Editing an antibody Fv against a Sphingomonadaceae response regulator

The surface this Fv covered on its target, a response regulator from Sphingomonadaceae, was a largely hydrophobic helical patch with acidic residues at one edge and a loop alongside. All structures and outcomes here are model predictions, untested by experiment.

Target: MSIERVLIVEDEPLIAMMLEDFLEMLGKQLAGTCDTVQSALATIADERPDAAILDINLSGGEKSWAVADALAAAGIPFVLSSGGDEVTDGHADRPRLTKPYTMDGVEKALAALDT

Starting design: VH: QVQLVQSGAEVKKPGSSVKVSCKASGGSFYRDAVSWVRQAPGQGLEWMGWILPSRSHPNYAQKFQGRVIITADESSNTAYMELNSLKSEDTAVYYCAKARIDFLPYPGGAYVVTMEIWGQGTMVTVSS VL: DIVLTQTPLSLPVSLGDQASISCRSSQSLLDSYAGAGLHWYLQKPGQSPKLLIYKVSNRFSGVPDRFSGSGSGTDFTLKISRVEAEDLGVYFCSQNGNDPSITFGAGTKLELK

Backbone model:
Amino acid sequence: MSIERVLIVEDEPLIAMMLEDFLEMLGKQLAGTCDTVQSALATIADERPDAAILDINLSGGEKSWAVADALAAAGIPFVLSSGGDEVTDGHADRPRLTKPYTMDGVEKALAALDT
Amino acid sequence: QVQLVQSGAEVKKPGSSVKVSCKASGGSFYRDAVSWVRQAPGQGLEWMGWILPSRSHPNYAQKFQGRVIITADESSNTAYMELNSLKSEDTAVYYCAKARIDFLPYPGGAYVVTMEIWGQGTMVTVSS
Amino acid sequence: DIVLTQTPLSLPVSLGDQASISCRSSQSLLDSYAGAGLHWYLQKPGQSPKLLIYKVSNRFSGVPDRFSGSGSGTDFTLKISRVEAEDLGVYFCSQNGNDPSITFGAGTKLELK
């Protein structure tokens, strides 16, 4: 499986922009950037990403577990991004991306999805 | 080539508010920030805040937190800076600038902000 | 907060002189960003500031090659090899860190003797 088109689900705009730039530097395409559960679910249906980087905590206290479940149901591999030790809801085995994010860290996290 | 055109000079009384506009012509803001910088007469430059118009995400300098509101209307390629509760010390030329943001691959979370294109400035005079 | 200290604050010159302006940061910029966050602006009389040098040493589009920037760590320098009348004005260094930490030096006025 080749990862080429990546969805970003992230509510902090500078972090989202940073991840977009890192994907470009790594030769990946952006399937979309979403900051809500609703927009992420629509993008999964419309754009069919090859992989996703999924922030656990979105704005307003919203958790992204519905997006994780949709990705899993669609067979789309994903990395969980967080600033803490929060491991819940049956996705504990997913690769993790932890702050501070680096291009090397993003590359390694995406590479972990190619197994 | 993008140019930034700001609204005209204003004279205000203490306690009032001012809203300065900054319109991009010959292009759009795209993924760049719009930064606001002021300069009191005979003084240096003081950064006030910035916004990412594509994301409607403002960031304020601590000194101005609670007094400044920075907004953008992406459809009109215009950013705005509103400064409330004006004092005589707010007399200054207010500049907008289109700022490129470059994210560094390391160390993590680092970025560079470069104010590449500046508006002509808006003189705001606060006097009783 | 990263404080930028410019020296001198006033630099009287004759046309054709070499000029050198210093900007010293209160923290090493190498530790924060790979030499990248230090910029130089020129504000000519009656005009808005204009970008000259970005990321320590890179000339912005249209900037003559008589302008050069250098430095690392805490010490940065802008040099003008042969001052021309159009170079007169106030030079500011700036740096960014995390929001909202963009700061400027106090400025160096380049003026005729």

Numbering is sequential along each chain. At the start, VH W50, L52, F103 and Y111 surrounded target L14, while VH R31 formed salt bridges with target E20 and D21. VH P105 and G109 made backbone hydrogen bonds to target M103 and Y101, respectively. Each trial was compared with the parent, meaning the best design so far.

1. VH I101T/G108R/G109R changed three CDR-H3 residues. I101 had grazed target L14 and D21, G108 had brushed target P100 through T102, and G109 had bonded to the target Y101 backbone. Applied to the parent, the set was predicted to strongly disfavor binding. No reliable pose emerged. Two arginines may have crowded a spot where glycines let the backbones approach closely.

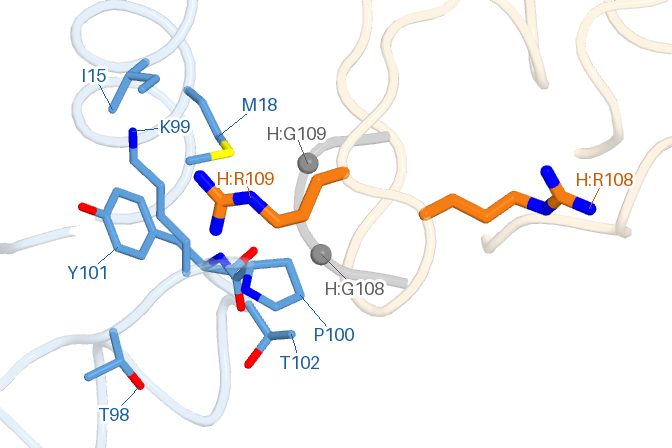
VH G108R/G109R laid onto the parent's pose near target M18 and P100 through T102, with old side chains gray, new ones orange and target residues blue. Here and below, any dashes link polar atoms that lie close in one sampled model; a bond that most other predictions lack is treated as absent in the text.

2. In VH R55Y/Y106D, the arginine had packed on target P13 and paired with target E20, while Y106 had no stable contact. In a word, the prediction was "better", and this became the parent. Y55 gave up the salt bridge but covered target P13 and M17, and D106 grazed target T102. Extra nonpolar packing plausibly helped, though neither edit was tested alone.

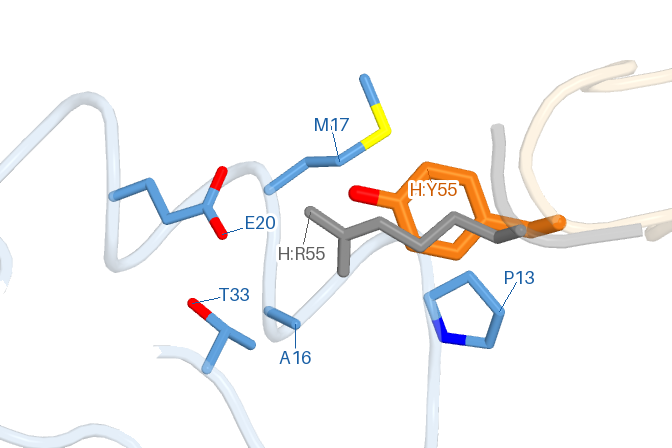
VH R55Y beside target P13, M17 and E20.

3. VH I101W/D106E enlarged two residues that had only skimmed target L14 and T102, respectively. The bottom line was much poorer predicted binding. The complex could not be placed with confidence. Tryptophan may have been too large for position 101, but that is a guess.

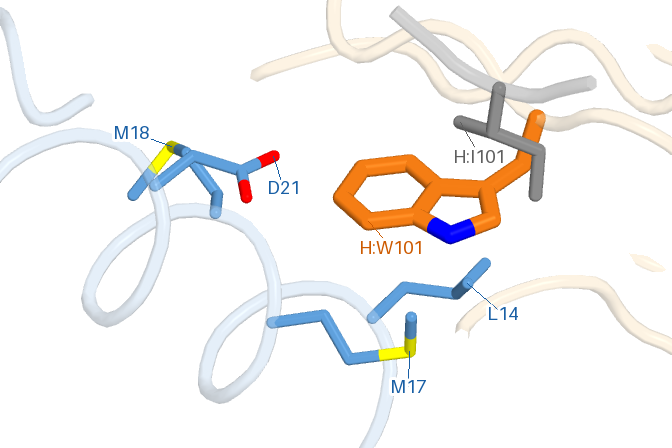
VH I101W near target L14, M17, M18 and D21.

4. VH G108T/Y111W replaced the glycine by the target loop and a tyrosine resting on target L14. As modeled, the pair appeared to impair binding severely. W111 still met L14, and T108 gained packing on target M18, Y101 and T102, plus hydrogen bonds to the latter two backbones. However, VH P105 lost its backbone bond to target M103, so the new contacts may have come at the cost of CDR-H3's fit.

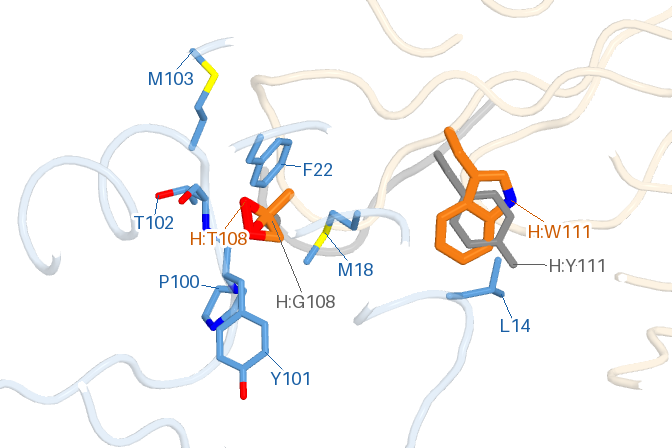
VH G108T/Y111W with target L14, M18 and P100 through M103.

5. VH H57Y/D102V/T114I altered a histidine lying against target P13 and two CDR-H3 residues without lasting target contacts. The combination was predicted to favor binding and became the parent. Y57 reached target L14 as well as P13, suggesting that a larger ring suited this nonpolar patch. V102 and I114 stayed off the target but may have contributed indirectly.

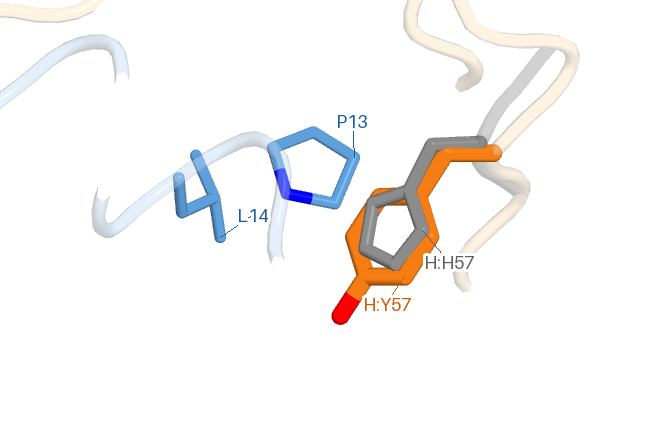
VH H57Y beside target P13 and L14.

6. VH Y57Q/I101V/G108T removed the ring covering target P13 and L14 and changed the light contacts at VH 101 and 108. I'd sum up the prediction as "much worse". Q57 held only P13, V101 grazed target L14, M17 and D21, and T108 merely brushed the target loop. Lost aromatic packing could explain it, though G108T had now appeared in two setbacks.

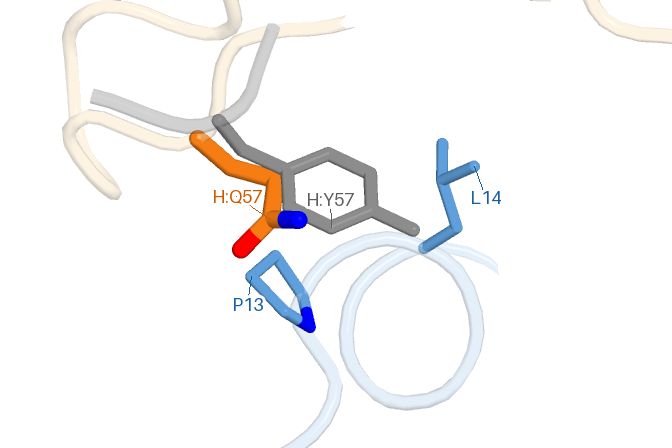
VH Y57Q beside target P13 and L14.

7. VH R31S/Y111L shortened two interface residues. R31 had salt-bridged target E20 and D21, and had both packed on target M17 and bonded to its backbone. Y111 had leaned on target L14. The upshot was far poorer computed binding. S31 only skimmed M17, while L111 kept L14. VH I101 gained packing on M17, and VH F103 traded D21 for target F22. Losing the arginine's polar network was the likeliest cost.

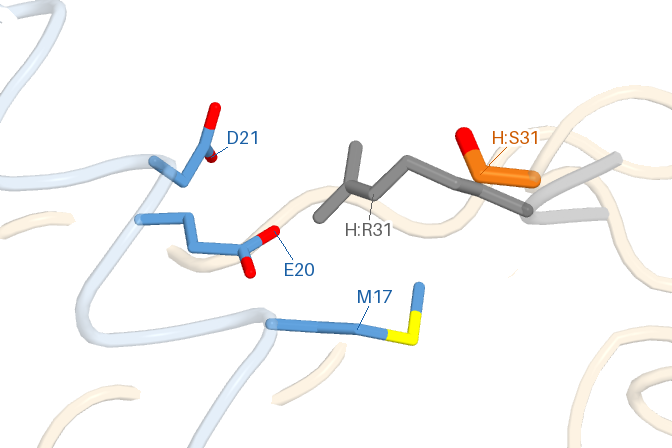
VH R31S with target M17, E20 and D21.

8. VH Y55K/S56G/D106G replaced the tyrosine over target P13 and M17, a serine with no regular contact, and the aspartate near target T102. In the model, this appeared to weaken binding greatly. K55 kept only P13, without recovering the earlier salt bridge. G56 stayed clear, and G106 grazed target Y101 and T102. Uncovering M17 may have hurt, as may the flexibility of two new glycines.

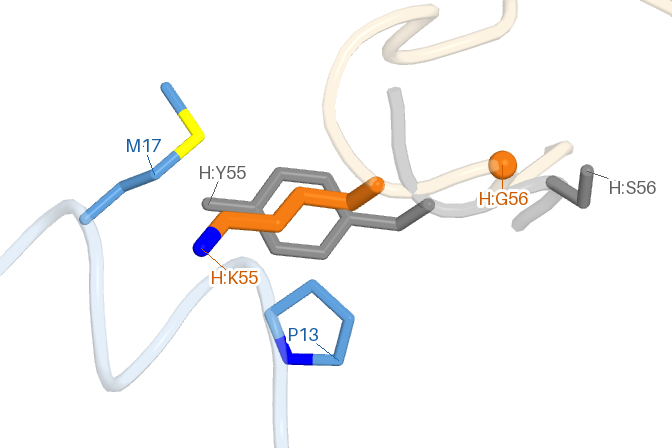
VH Y55K/S56G near target P13 and M17.

9. VH Y57F/P107V came with VL L30V. Y57 had packed on target P13 and L14, P107 had brushed target T102, and L30 had no consistent contact. Together they were predicted to favor binding, giving a new parent. F57 kept both partners, so the hydroxyl seemed dispensable. V107 lightly met target Y101 and T102, and V30 remained away. These small contact changes did not explain the gain.

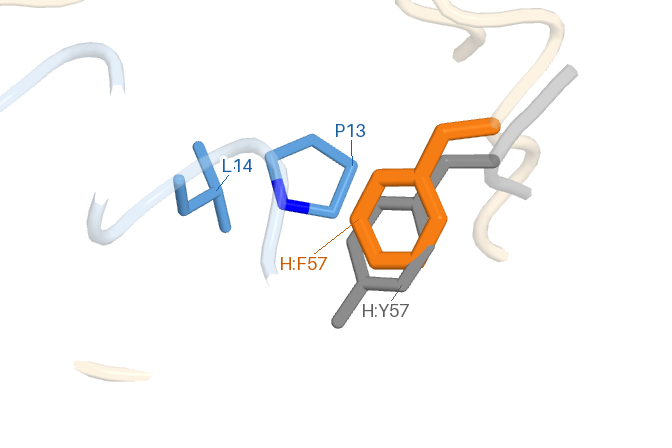
VH Y57F beside target P13 and L14.

10. VH F103S/L104D/G108M changed the ring spanning target L14, M17, M18 and D21, a leucine grazing target F22, and the glycine by the target loop. My summary of the prediction would be "far worse". No dependable pose was found. Serine and aspartate probably suited this greasy surface poorly, and methionine may have been crowded.

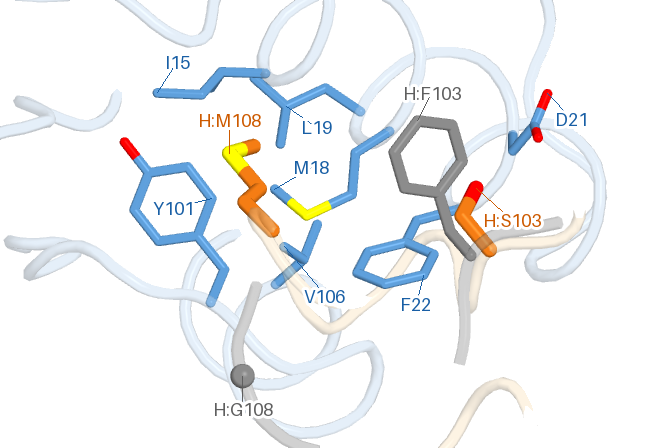
VH F103S/G108M laid onto the parent's pose near target M18, D21, F22 and Y101.

11. In VH L52I/D106T/V107H, the leucine had packed on target L14 and M17, and the other two had skimmed the target loop. The net result was poorer predicted binding, though not drastically so. All three kept the same partners, leaving the cause unclear. Isoleucine's earlier branch point may have fitted less well.

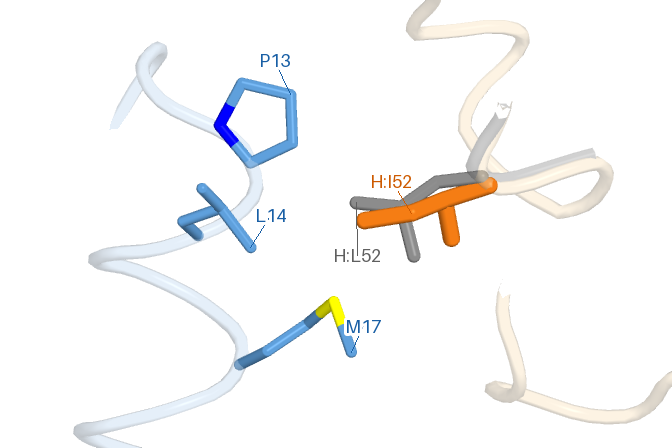
VH L52I with target P13, L14 and M17.

12. VH L52F/I101L/Y111W reshaped three neighbors of target L14: L52 and Y111 had packed on it, and I101 had grazed it. The modeled edits appeared to impair binding badly. The resulting pose was uncertain. Two larger rings may have overfilled the space around L14.

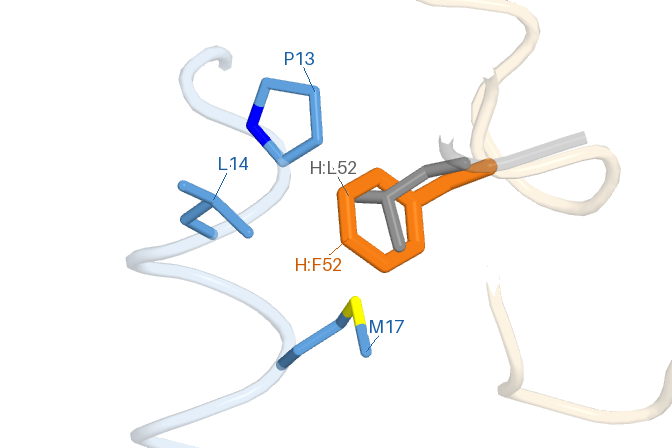
VH L52F with target P13, L14 and M17.

13. VH Y55I/F103Y/P105E changed both rings touching target M17, plus the proline that packed on and bonded to target M103. Against the parent, the set was predicted to disfavor binding heavily. There was no trustworthy pose to inspect. A hydroxyl and a carboxylate may have been costly to bury against methionines.

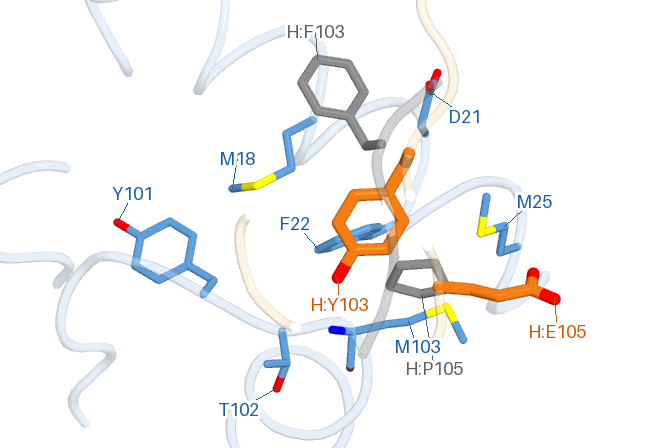
VH F103Y/P105E laid onto the parent's pose near target M18, D21, F22 and M103.

14. VH F103Y/L104F/G108R enlarged the ring on the target helix, the leucine near target F22 and the glycine beside the target loop. Put briefly, the prediction was "much worse". The model settled on no convincing arrangement. Crowding was plausible, but F103Y and G108R had each been in an earlier setback, so blame could not be assigned.

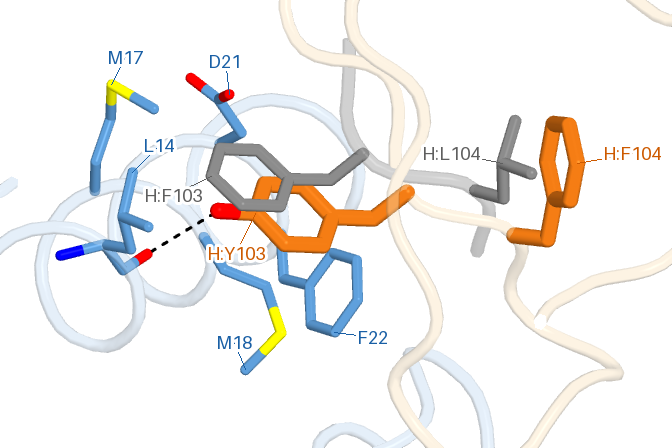
VH F103Y/L104F with target L14, M17, M18, D21 and F22.

15. VH F57K/P105R/Y111E put charges in place of residues packing on target P13, L14 and M103. The bottom line was much weaker predicted binding. K57 kept P13 and paired with target D35. R105 retained its M103 contacts, paired with target D21 and packed on target F22 and M25. VH L52 gained target P13, and VH Y55 gained target A16 and a hydrogen bond to target E20. Yet neither K57 nor E111 held L14, a loss that may have outweighed all those additions.

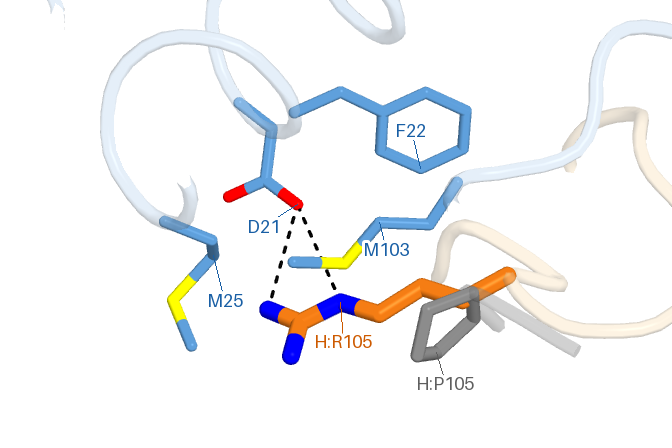
VH P105R with target D21, F22, M25 and M103.

The best design came from trial 9 and carried VH R55Y/H57F/D102V/Y106D/P107V/T114I with VL L30V. It was predicted to bind far better than the start, with a confidently modeled interface.

Final design: VH: QVQLVQSGAEVKKPGSSVKVSCKASGGSFYRDAVSWVRQAPGQGLEWMGWILPSYSFPNYAQKFQGRVIITADESSNTAYMELNSLKSEDTAVYYCAKARIVFLPDVGGAYVVIMEIWGQGTMVTVSS VL: DIVLTQTPLSLPVSLGDQASISCRSSQSLVDSYAGAGLHWYLQKPGQSPKLLIYKVSNRFSGVPDRFSGSGSGTDFTLKISRVEAEDLGVYFCSQNGNDPSITFGAGTKLELK

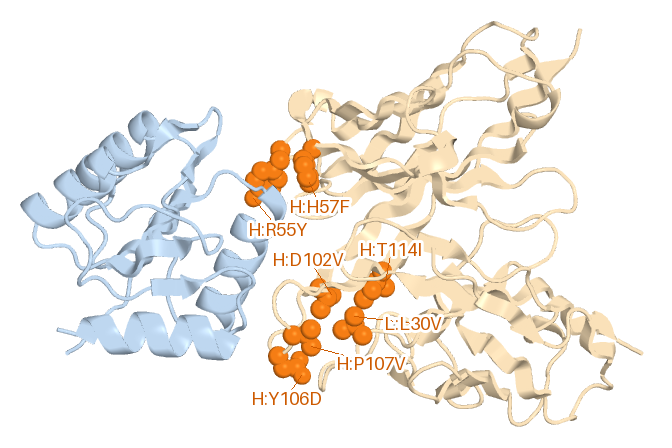
The final complex, with the target pale blue, the binder pale orange and side chains differing from the start as orange spheres.

Edits always came in groups, so advice on single positions is inference. The predictions favored nonpolar cover over target P13, L14, M17 and M18, supplied by aromatics at VH 55 and 57 together with VH W50, L52, F103 and Y111. At the acidic edge, they favored VH R31 pairing with target E20 and D21. Along the target's Y101 to M103 stretch, they favored keeping VH P105, G108 and G109, preserving the backbone hydrogen bonds. They argued against replacing VH I101, adding any side chain at VH 108, and bringing charges or bigger rings into the established packing around target L14, even when new salt bridges formed nearby.